Student: The target is a gammaproteobacterial toxin of the RelE/ParE family, from a type II toxin-antitoxin system. Its sequence is: MKKFAFVNDAAEREYRALPADIQDEFGKDLRLIQYGQEPKLPIDFLDGIGIGVIELKINGSPAYRCVYVAKYLDTVVVLHSFKKTTNGVDRKAKGVAEQRLKVLMADVRESERCKKR

The binder is a nanobody, numbered sequentially along its chain, and it starts as: QLQLVESGGGLVQPGGSLRLSCEASGFTISNEIMGWYRQAPGKQRELVAYILNNIIIKYADSVKGRFTISRDNAKNTVYLQMNSLRPEDTAIYYCAKTDSFFYPDDDDYWGKGTPVTVSS

Predicted complex (target, then binder):
């Protein structure tokens, strides 16, 4: 079973600010992903941000999104969670997820460089 | 056999500092969630801080800004720098390896603990 983490305090605060039923619904899928199973919610692959970055979707009025990556540190890492404010692409939200992923990847690369001899 | 050995606890006056160390053996901490927890007499064990790799870090609200978790992969050791200590920080401090970021359970791996007393 993969571990579970938020990439930082801001990502956790965003998730905790979601309505309780939305947190539960995303949480069920994040737990499935920890066990190596497919999420049941609709997803998008956000390859423009990075390979393996996936957006979980809860559609409706309002709609909600949870962006994660599960290929680093044997961990499901939540990058960004938000309420949709527009139809279509939310460029600000994707920018937040991209920046957080870059910080995570740099940290992982640094740790791997320190192991090389 | 997995082992976690804490050190650095003791008696300190309010406003003082201590640095706790946790040396791991039997596994490599580099990809693990490592944490510090504490238990005061008559209270439940509570999270103090987690670390995964170098930058995925969480602090309890009660210690944020005063405590710093860090690690040294070469020494396979996790640290807790405790500054501006208060009587409320008095507890046994435990190092742990956990699979969950929220709360540990009985299946997580724990050290024996190091006592910290903050008193005049």
């Amino acid at each position: 079973m993969k571990k579970f983490a938020f990439v930082n305090d801001a990502a956790e605060r965003e998730y905790r600010a979601l309505p309780a039923d939305i947190q539960d619904e995303f949480g069920k899928d994040l737990r499935l992903i920890q066990y190596g199973q497919e999420p049941k919610l609709p997803i998008d692959f956000l390859d423009g941000i990075g390979i393996g970055v996936i957006e979980l979707k809860i559609n409706g009025s309002p709609a909600y999104r949870c962006v994660y990556v599960a290929k680093y540190l044997d961990t499901v890492v939540v990058l960004h969670s938000f309420k949709k404010t527009t139809n279509g692409v939310d460029r600000k939200a994707k920018g937040v997820a991209e920046q957080r992923l870059k910080v995570l990847m740099a940290d992982v690369r640094e740790s791997e460089r320190c192991k090389k001899r | 056999q997995l082992q976690l050995v804490e050190s650095g606890g003791g008696l300190v006056q309010p406003g003082g500092s201590l640095r706790l160390s946790c040396e791991a053996s039997g596994f490599t901490i580099s990809n693990e969630i490592m944490g510090w927890y504490r238990q005061a007499p008559g209270k439940q064990r509570e999270l103090v801080a987690y670390i995964l790799n170098n930058i995925i870090i969480k602090y309890a609200d009660s210690v944020k800004g005063r405590f710093t978790i860090s690690r040294d992969n070469a020494k396979n050791t996790v640290y807790l720098q405790m500054n501006s200590l208060r009587p409320e920080d008095t507890a046994i401090y435990y190092c742990a390896k956990t699979d969950s970021f929220f709360y540990p359970d009985d299946d997580d791996y724990w050290g024996k603990g190091t006592p910290v007393t903050v008193s005049s």

Where does it sit on the toxin?

Tutor: Against the target strands bearing K3 to F6, T75 and V77, the adjoining loops, and helices presenting D9, E12, D107 and S111. Every structure and binding effect here comes from computation rather than experiment. We compare each variant with the parent, meaning the best design so far.

Student: Tighter or looser binding after N53->L?

Tutor: Looser, as predicted, so the parent stays. In CDR2, N53 rests against target L73 and hydrogen-bonds to target D107 and S111. Leucine's side chain cannot form such bonds, but the variant has no reliable pose to show what happens.

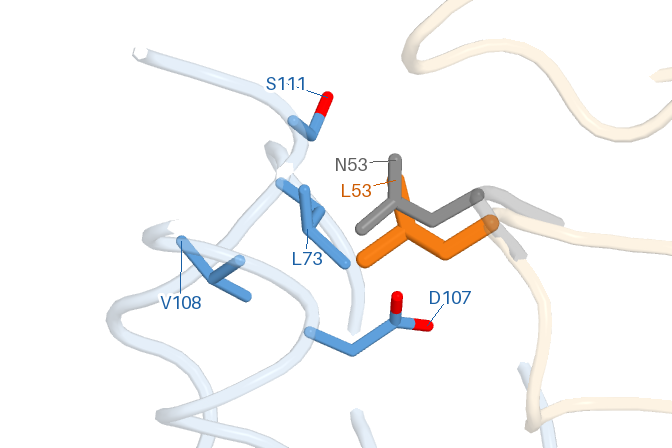
N53->L near target L73, D107, V108 and S111, with the old side chain gray, the new one orange and target residues blue. Throughout, dashed lines are the polar contacts of just the one model drawn; the description keeps to bonds found in a majority of the models.

Student: I'm deciding whether to order N31->G. Is it expected to bind better or worse than the parent?

Tutor: About the same in the prediction, so N31 stays. This CDR1 residue hydrogen-bonds to target K3 through its backbone, and glycine does likewise, which suggests the asparagine side chain adds little.

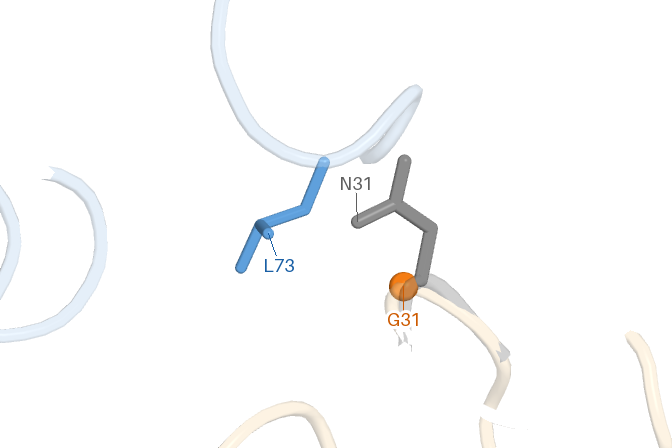
N31->G, shown with target L73.

Student: If the parent acquires L52->Q, which way would binding move?

Tutor: Downward, the model says, and L52 is retained. It lies in CDR2 against target L73 and T75. Glutamine yields no dependable pose; a polar amide is probably a poor substitute in that nonpolar contact.

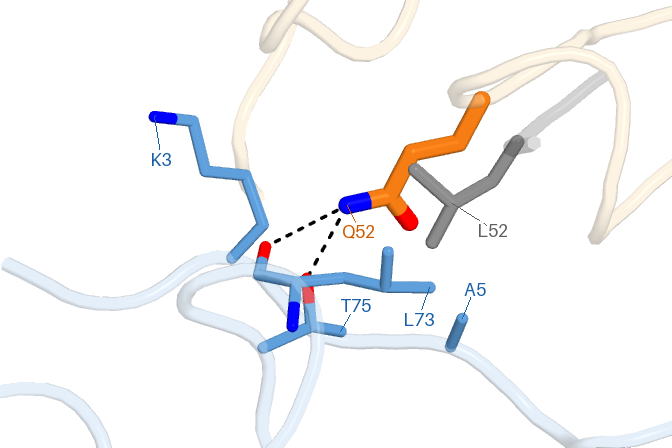
L52->Q among target K3, A5, L73 and T75.

Student: Tighter or looser with N54->T?

Tutor: Predicted looser, so we leave it. Binder N54 hydrogen-bonds to D107 and S111 on the target helix. Threonine branches close to the backbone and may strain this part of CDR2, though the variant cannot be placed with confidence.

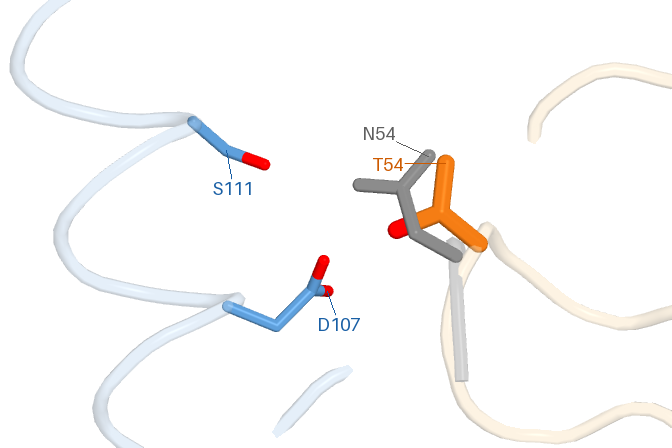
N54->T beside target D107 and S111.

Student: Would F101->V be a better or worse one to order?

Tutor: Better; predicted binding improves, and this becomes the parent. In CDR3, F101 only grazes target F4. Valine settles against target F4, A5 and F6 and makes a backbone-to-backbone hydrogen bond with F4. The smaller side chain apparently lets the loop approach the strand. Binder K58 also gains a salt bridge to target D9, and binder F102 reaches target R16.

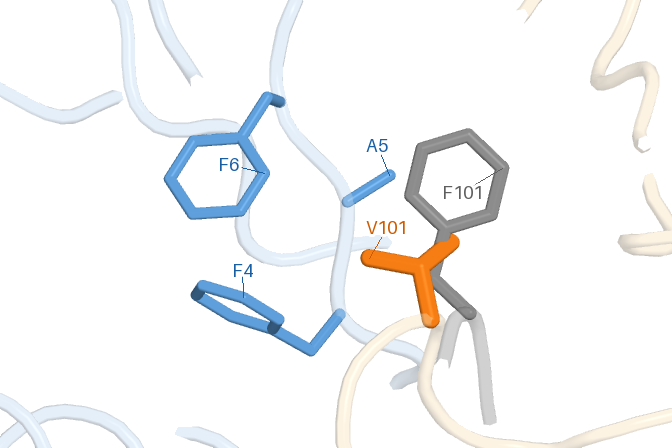
F101->V along target F4, A5 and F6.

Student: Suppose this parent acquires N54->G. Where does binding go?

Tutor: Probably nowhere; the prediction is flat, and N54 stays. Glycine keeps the backbone hydrogen bond to target D107 while giving up the side-chain bonds to D107 and S111. Those seem dispensable, so threonine's trouble is more plausibly its shape.

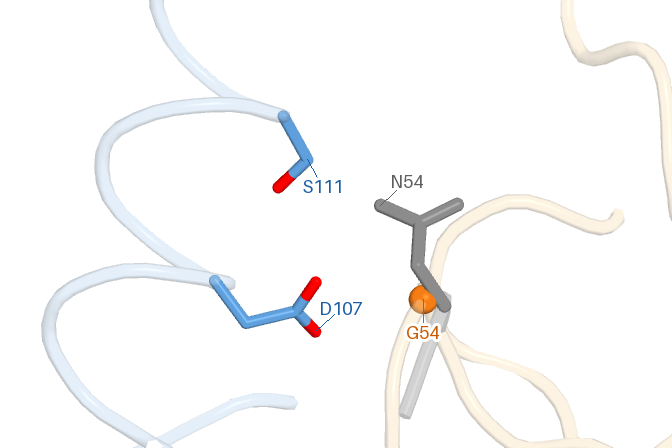
N54->G beside target D107 and S111.

Student: Tighter or looser after I33->Y?

Tutor: Far looser by prediction, so it is dropped. I33, in CDR1, leans on target K3, whose side chain has a long nonpolar stem. No trustworthy pose emerges with tyrosine, whose ring may be too large for the space.

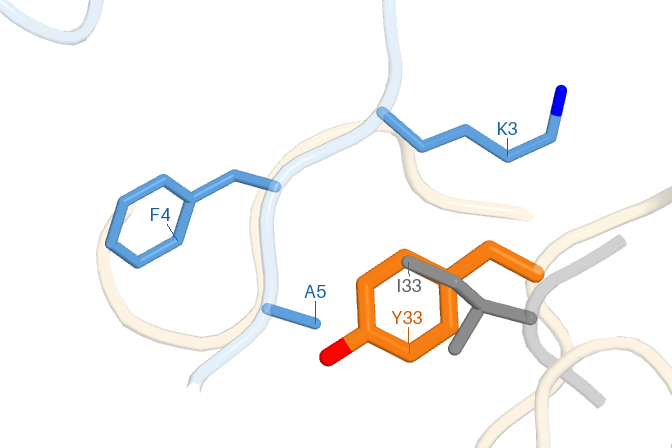
I33->Y facing target K3, F4 and A5.

Student: Should I expect better or worse from I56->Y?

Tutor: Much worse; computed binding falls sharply, and I56 stays. This CDR2 residue nestles against target V7 and V77. The variant's placement is uncertain, but I suspect that hydrophobic patch cannot accommodate a bulky ring with a polar tip.

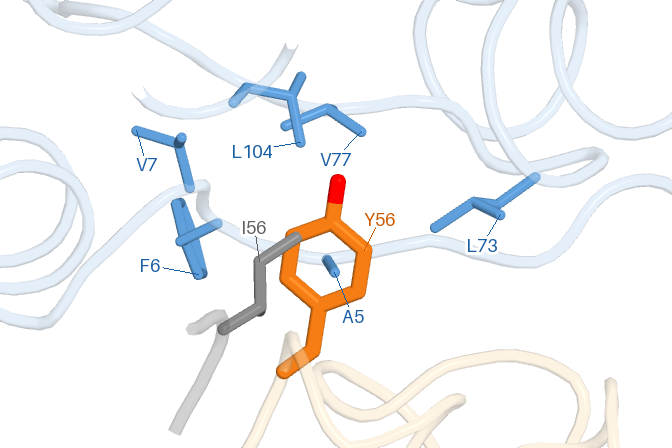
I56->Y near target V7, L73, V77 and L104.

Student: And which direction with I56->L?

Tutor: Downward in the model, so the parent stands. Leucine keeps target V7 but touches L73 in place of V77. Its neighbours rearrange: binder I55 gains target L73 and V108, while binder N53 loses its hydrogen bonds to target D107. Since leucine matches isoleucine in size, the branching probably matters.

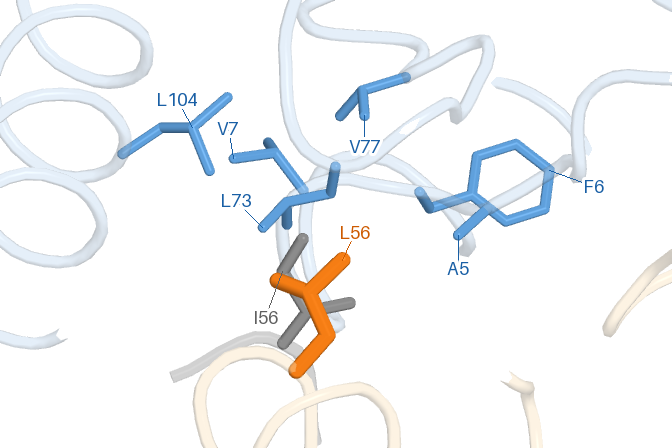
I56->L amid target V7, L73, V77 and L104.

Student: Tighter or looser if N53->L goes into the current parent, which carries V101?

Tutor: Far looser is the prediction, and N53 remains. Leucine still touches target L73, but the hydrogen bonds to target D107 and S111 vanish, as do those from the side chain of binder N54. A purely nonpolar group seems ill suited beside this polar part of the helix.

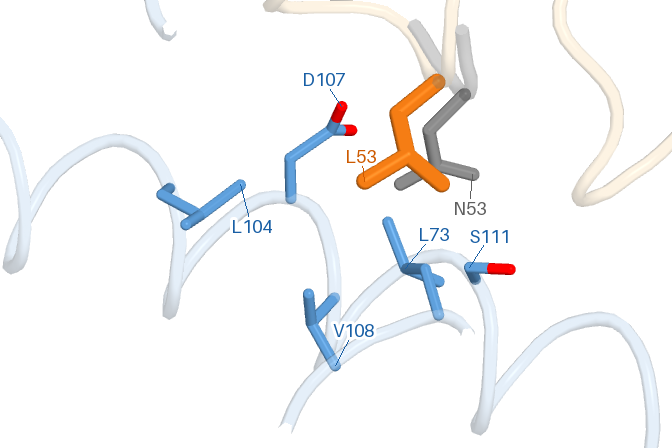
N53->L with target L73, L104, D107, V108 and S111.

Student: What about ordering N53->H: better or worse?

Tutor: Neither; it is predicted to bind about equally, and the parent is unchanged. Histidine also keeps target L73 and loses the hydrogen bonds, so their loss alone cannot explain leucine's result. Histidine's polarity may help, as may new contacts from binder L52 to target K3 and binder I55 to target L73 and V108.

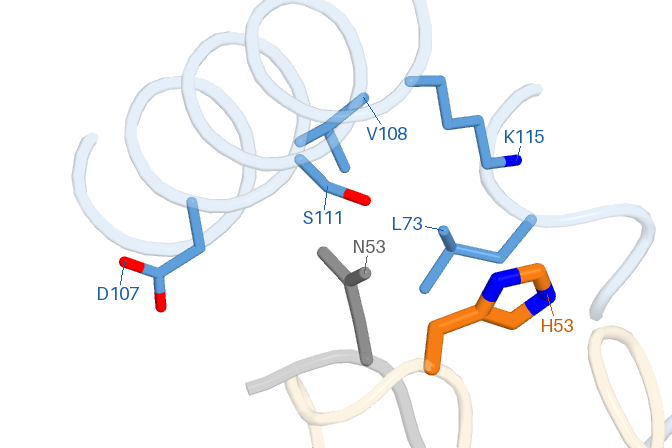
N53->H with target L73, D107, V108, S111 and K115.

Student: If the parent picks up F102->L, which way does binding move?

Tutor: Upward, by prediction, making this the new parent. In CDR3, F102 touches target F4, F6, Y15 and R16, whereas leucine here touches just F4 and F6. It may fit those aromatic rings more comfortably, but the contacts alone don't explain the gain.

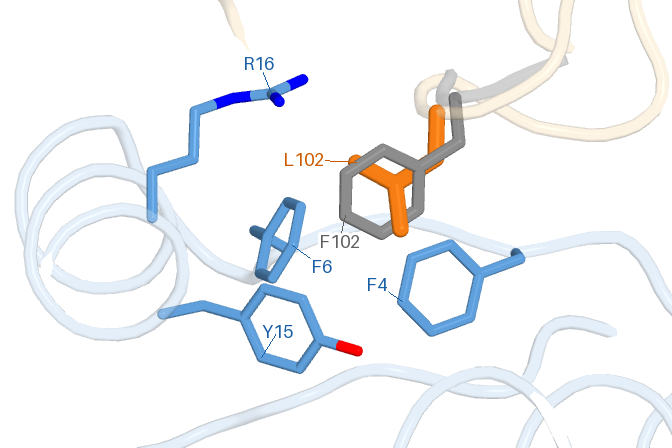
F102->L against target F4, F6, Y15 and R16.

Student: Tighter or looser on going back with V101->F?

Tutor: Much looser in the model, so V101 is kept. Phenylalanine reaches target F4 and A5 but loses F6 and the backbone pairing with F4. The salt bridge from binder K58 to target D9 goes too, along with hydrogen bonds from binder Y50 and D99 to target E12 and Q34, respectively. The ring likely props CDR3 away from the strand.

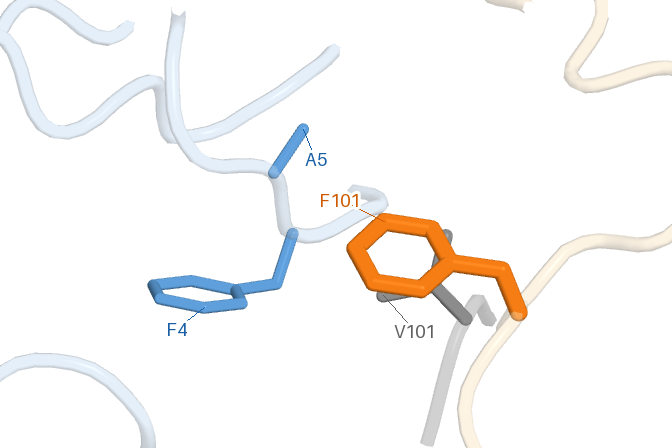
V101->F near target F4 and A5, with the old binder laid onto the new pose.

Student: Would S100->W/V101->Q be better or worse than the parent?

Tutor: Worse; predicted binding drops, and neither swap is kept. Binder S100 merely brushes target F4 and Q34, while tryptophan lies against both and R31. Glutamine makes a backbone hydrogen bond to target R16 but surrenders valine's strand contacts. That loss may outweigh the added surface, although the swaps can't be judged separately.

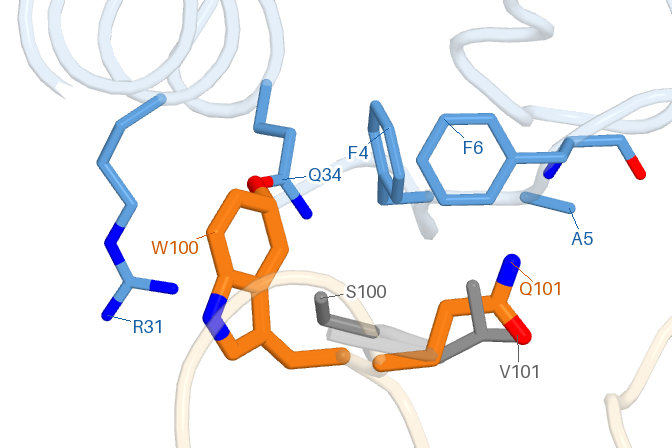
S100->W/V101->Q with target F4, A5, F6, R31 and Q34.

Student: Imagine N31->D/K58->N instead. Up or down?

Tutor: Up, the prediction says, and both swaps enter the parent. Binder D31 preserves the backbone bond to target K3. In CDR2, N58 trades lysine's salt bridges with target D9 and E12 for hydrogen bonds to the target backbone at F6 and N8. Binder Y50 also moves from target E12 to A5 and the F6 backbone, while binder N53 loses hydrogen bonds to the helix. A closer fit along the target backbone could be the reason, but neither swap is tested alone.

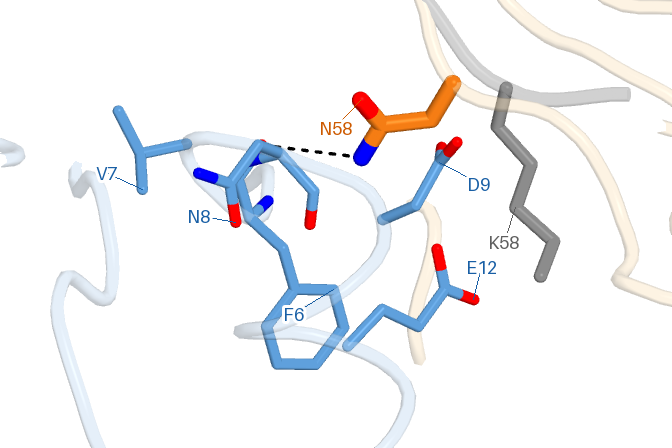
K58->N near target F6, V7, N8, D9 and E12.

Student: Tighter or looser after I57->R?

Tutor: Looser, as modelled, so I57 stays. Either side chain at this CDR2 position scarcely reaches target D9. Elsewhere, binder D31 gains a salt bridge to target K115 and binder N53 regains hydrogen bonds, but binder L52 leaves target K3 and binder I55 leaves target L73 and V108. Perhaps those polar gains are worth less than the lost packing.

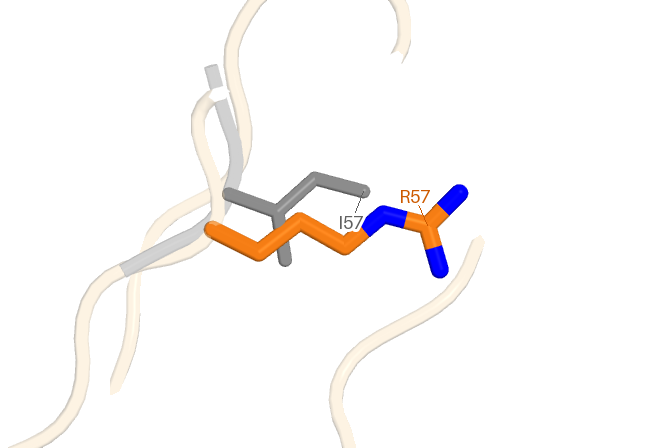
I57->R, with no target residue close enough to be drawn.

Student: If I order I55->R/L102->T, should I expect better or worse?

Tutor: Far worse predicted binding, so the parent holds. Binder I55 sits against target L73, D107, V108 and S111, and binder L102 now meets target F4, F6 and Y15. The variant has no convincing pose. Both swaps put polar groups into largely hydrophobic contacts, and either could be responsible.

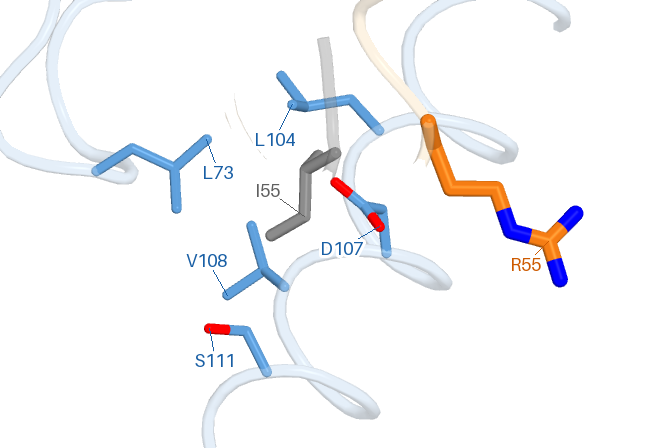
I55->R among target L73, L104, D107, V108 and S111.

Student: Which direction would V101->L take binding?

Tutor: Steeply downward in the prediction; valine remains. Leucine keeps a backbone hydrogen bond to target R16, but touches A5 in place of F4 and F6 and loses the backbone pairing with F4. Binder N58 also loses its bond to target F6. Even a little extra length seems to disturb the fit.

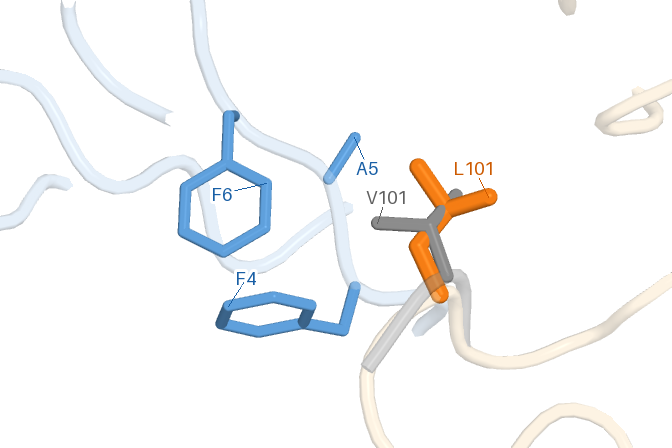
V101->L along target F4, A5 and F6.

Student: Tighter or looser with I33->D/I56->R?

Tutor: Predicted to be far looser, so neither is adopted. In the parent, I33 meets target K3, and I56 is surrounded by target V7, L73, V77 and L104. The variant cannot be reliably positioned. Burying arginine in that hydrophobic patch is probably costly, though aspartate may contribute too.

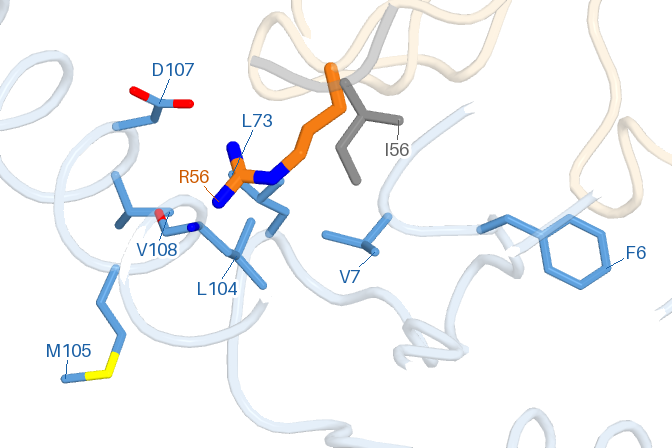
I56->R near target V7, L73, L104 and V108, with the variant laid onto the earlier design's pose.

Student: Which design comes out best overall?

Tutor: The one carrying N31->D/K58->N/F101->V/F102->L. It has a confidently modelled interface and is predicted to bind far better than the start. Its sequence is: QLQLVESGGGLVQPGGSLRLSCEASGFTISDEIMGWYRQAPGKQRELVAYILNNIIINYADSVKGRFTISRDNAKNTVYLQMNSLRPEDTAIYYCAKTDSVLYPDDDDYWGKGTPVTVSS

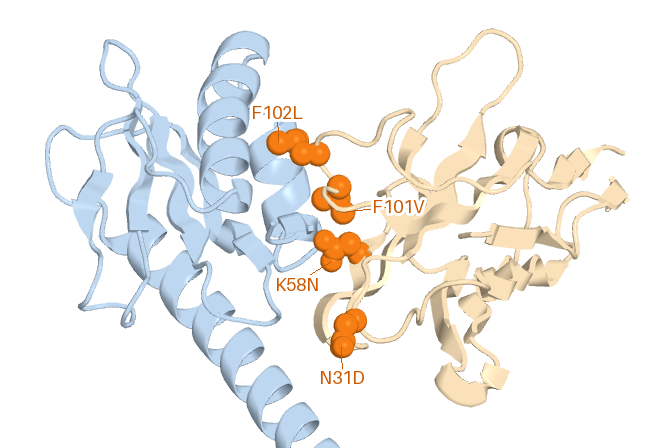
The whole final complex, with the target pale blue, the binder pale orange and side chains that differ from the start as orange spheres.

Student: So what does this target want from a binder?

Tutor: The predictions favor a close fit along the target's F4 to N8 stretch. In CDR3, that means compact valine at 101, allowing backbone pairing with target F4, and leucine at 102 against the target's aromatic rings. Binder Y50 and N58 add hydrogen bonds to the target backbone, though the support for N58 comes only together with D31.

They also favor keeping the binder's aliphatic side chains: I33 against target K3, and L52, I55 and I56 around target L73, with isoleucine preferred even to leucine at 56. Binder position 53 accepts polar asparagine or histidine, while 31 and 54 tolerate glycine.

What they discourage in the binder is tyrosine at 33 or 56, side chains larger than valine at 101, leucine at 53, threonine at 54, arginine at 57, and polar or charged groups in the hydrophobic contacts.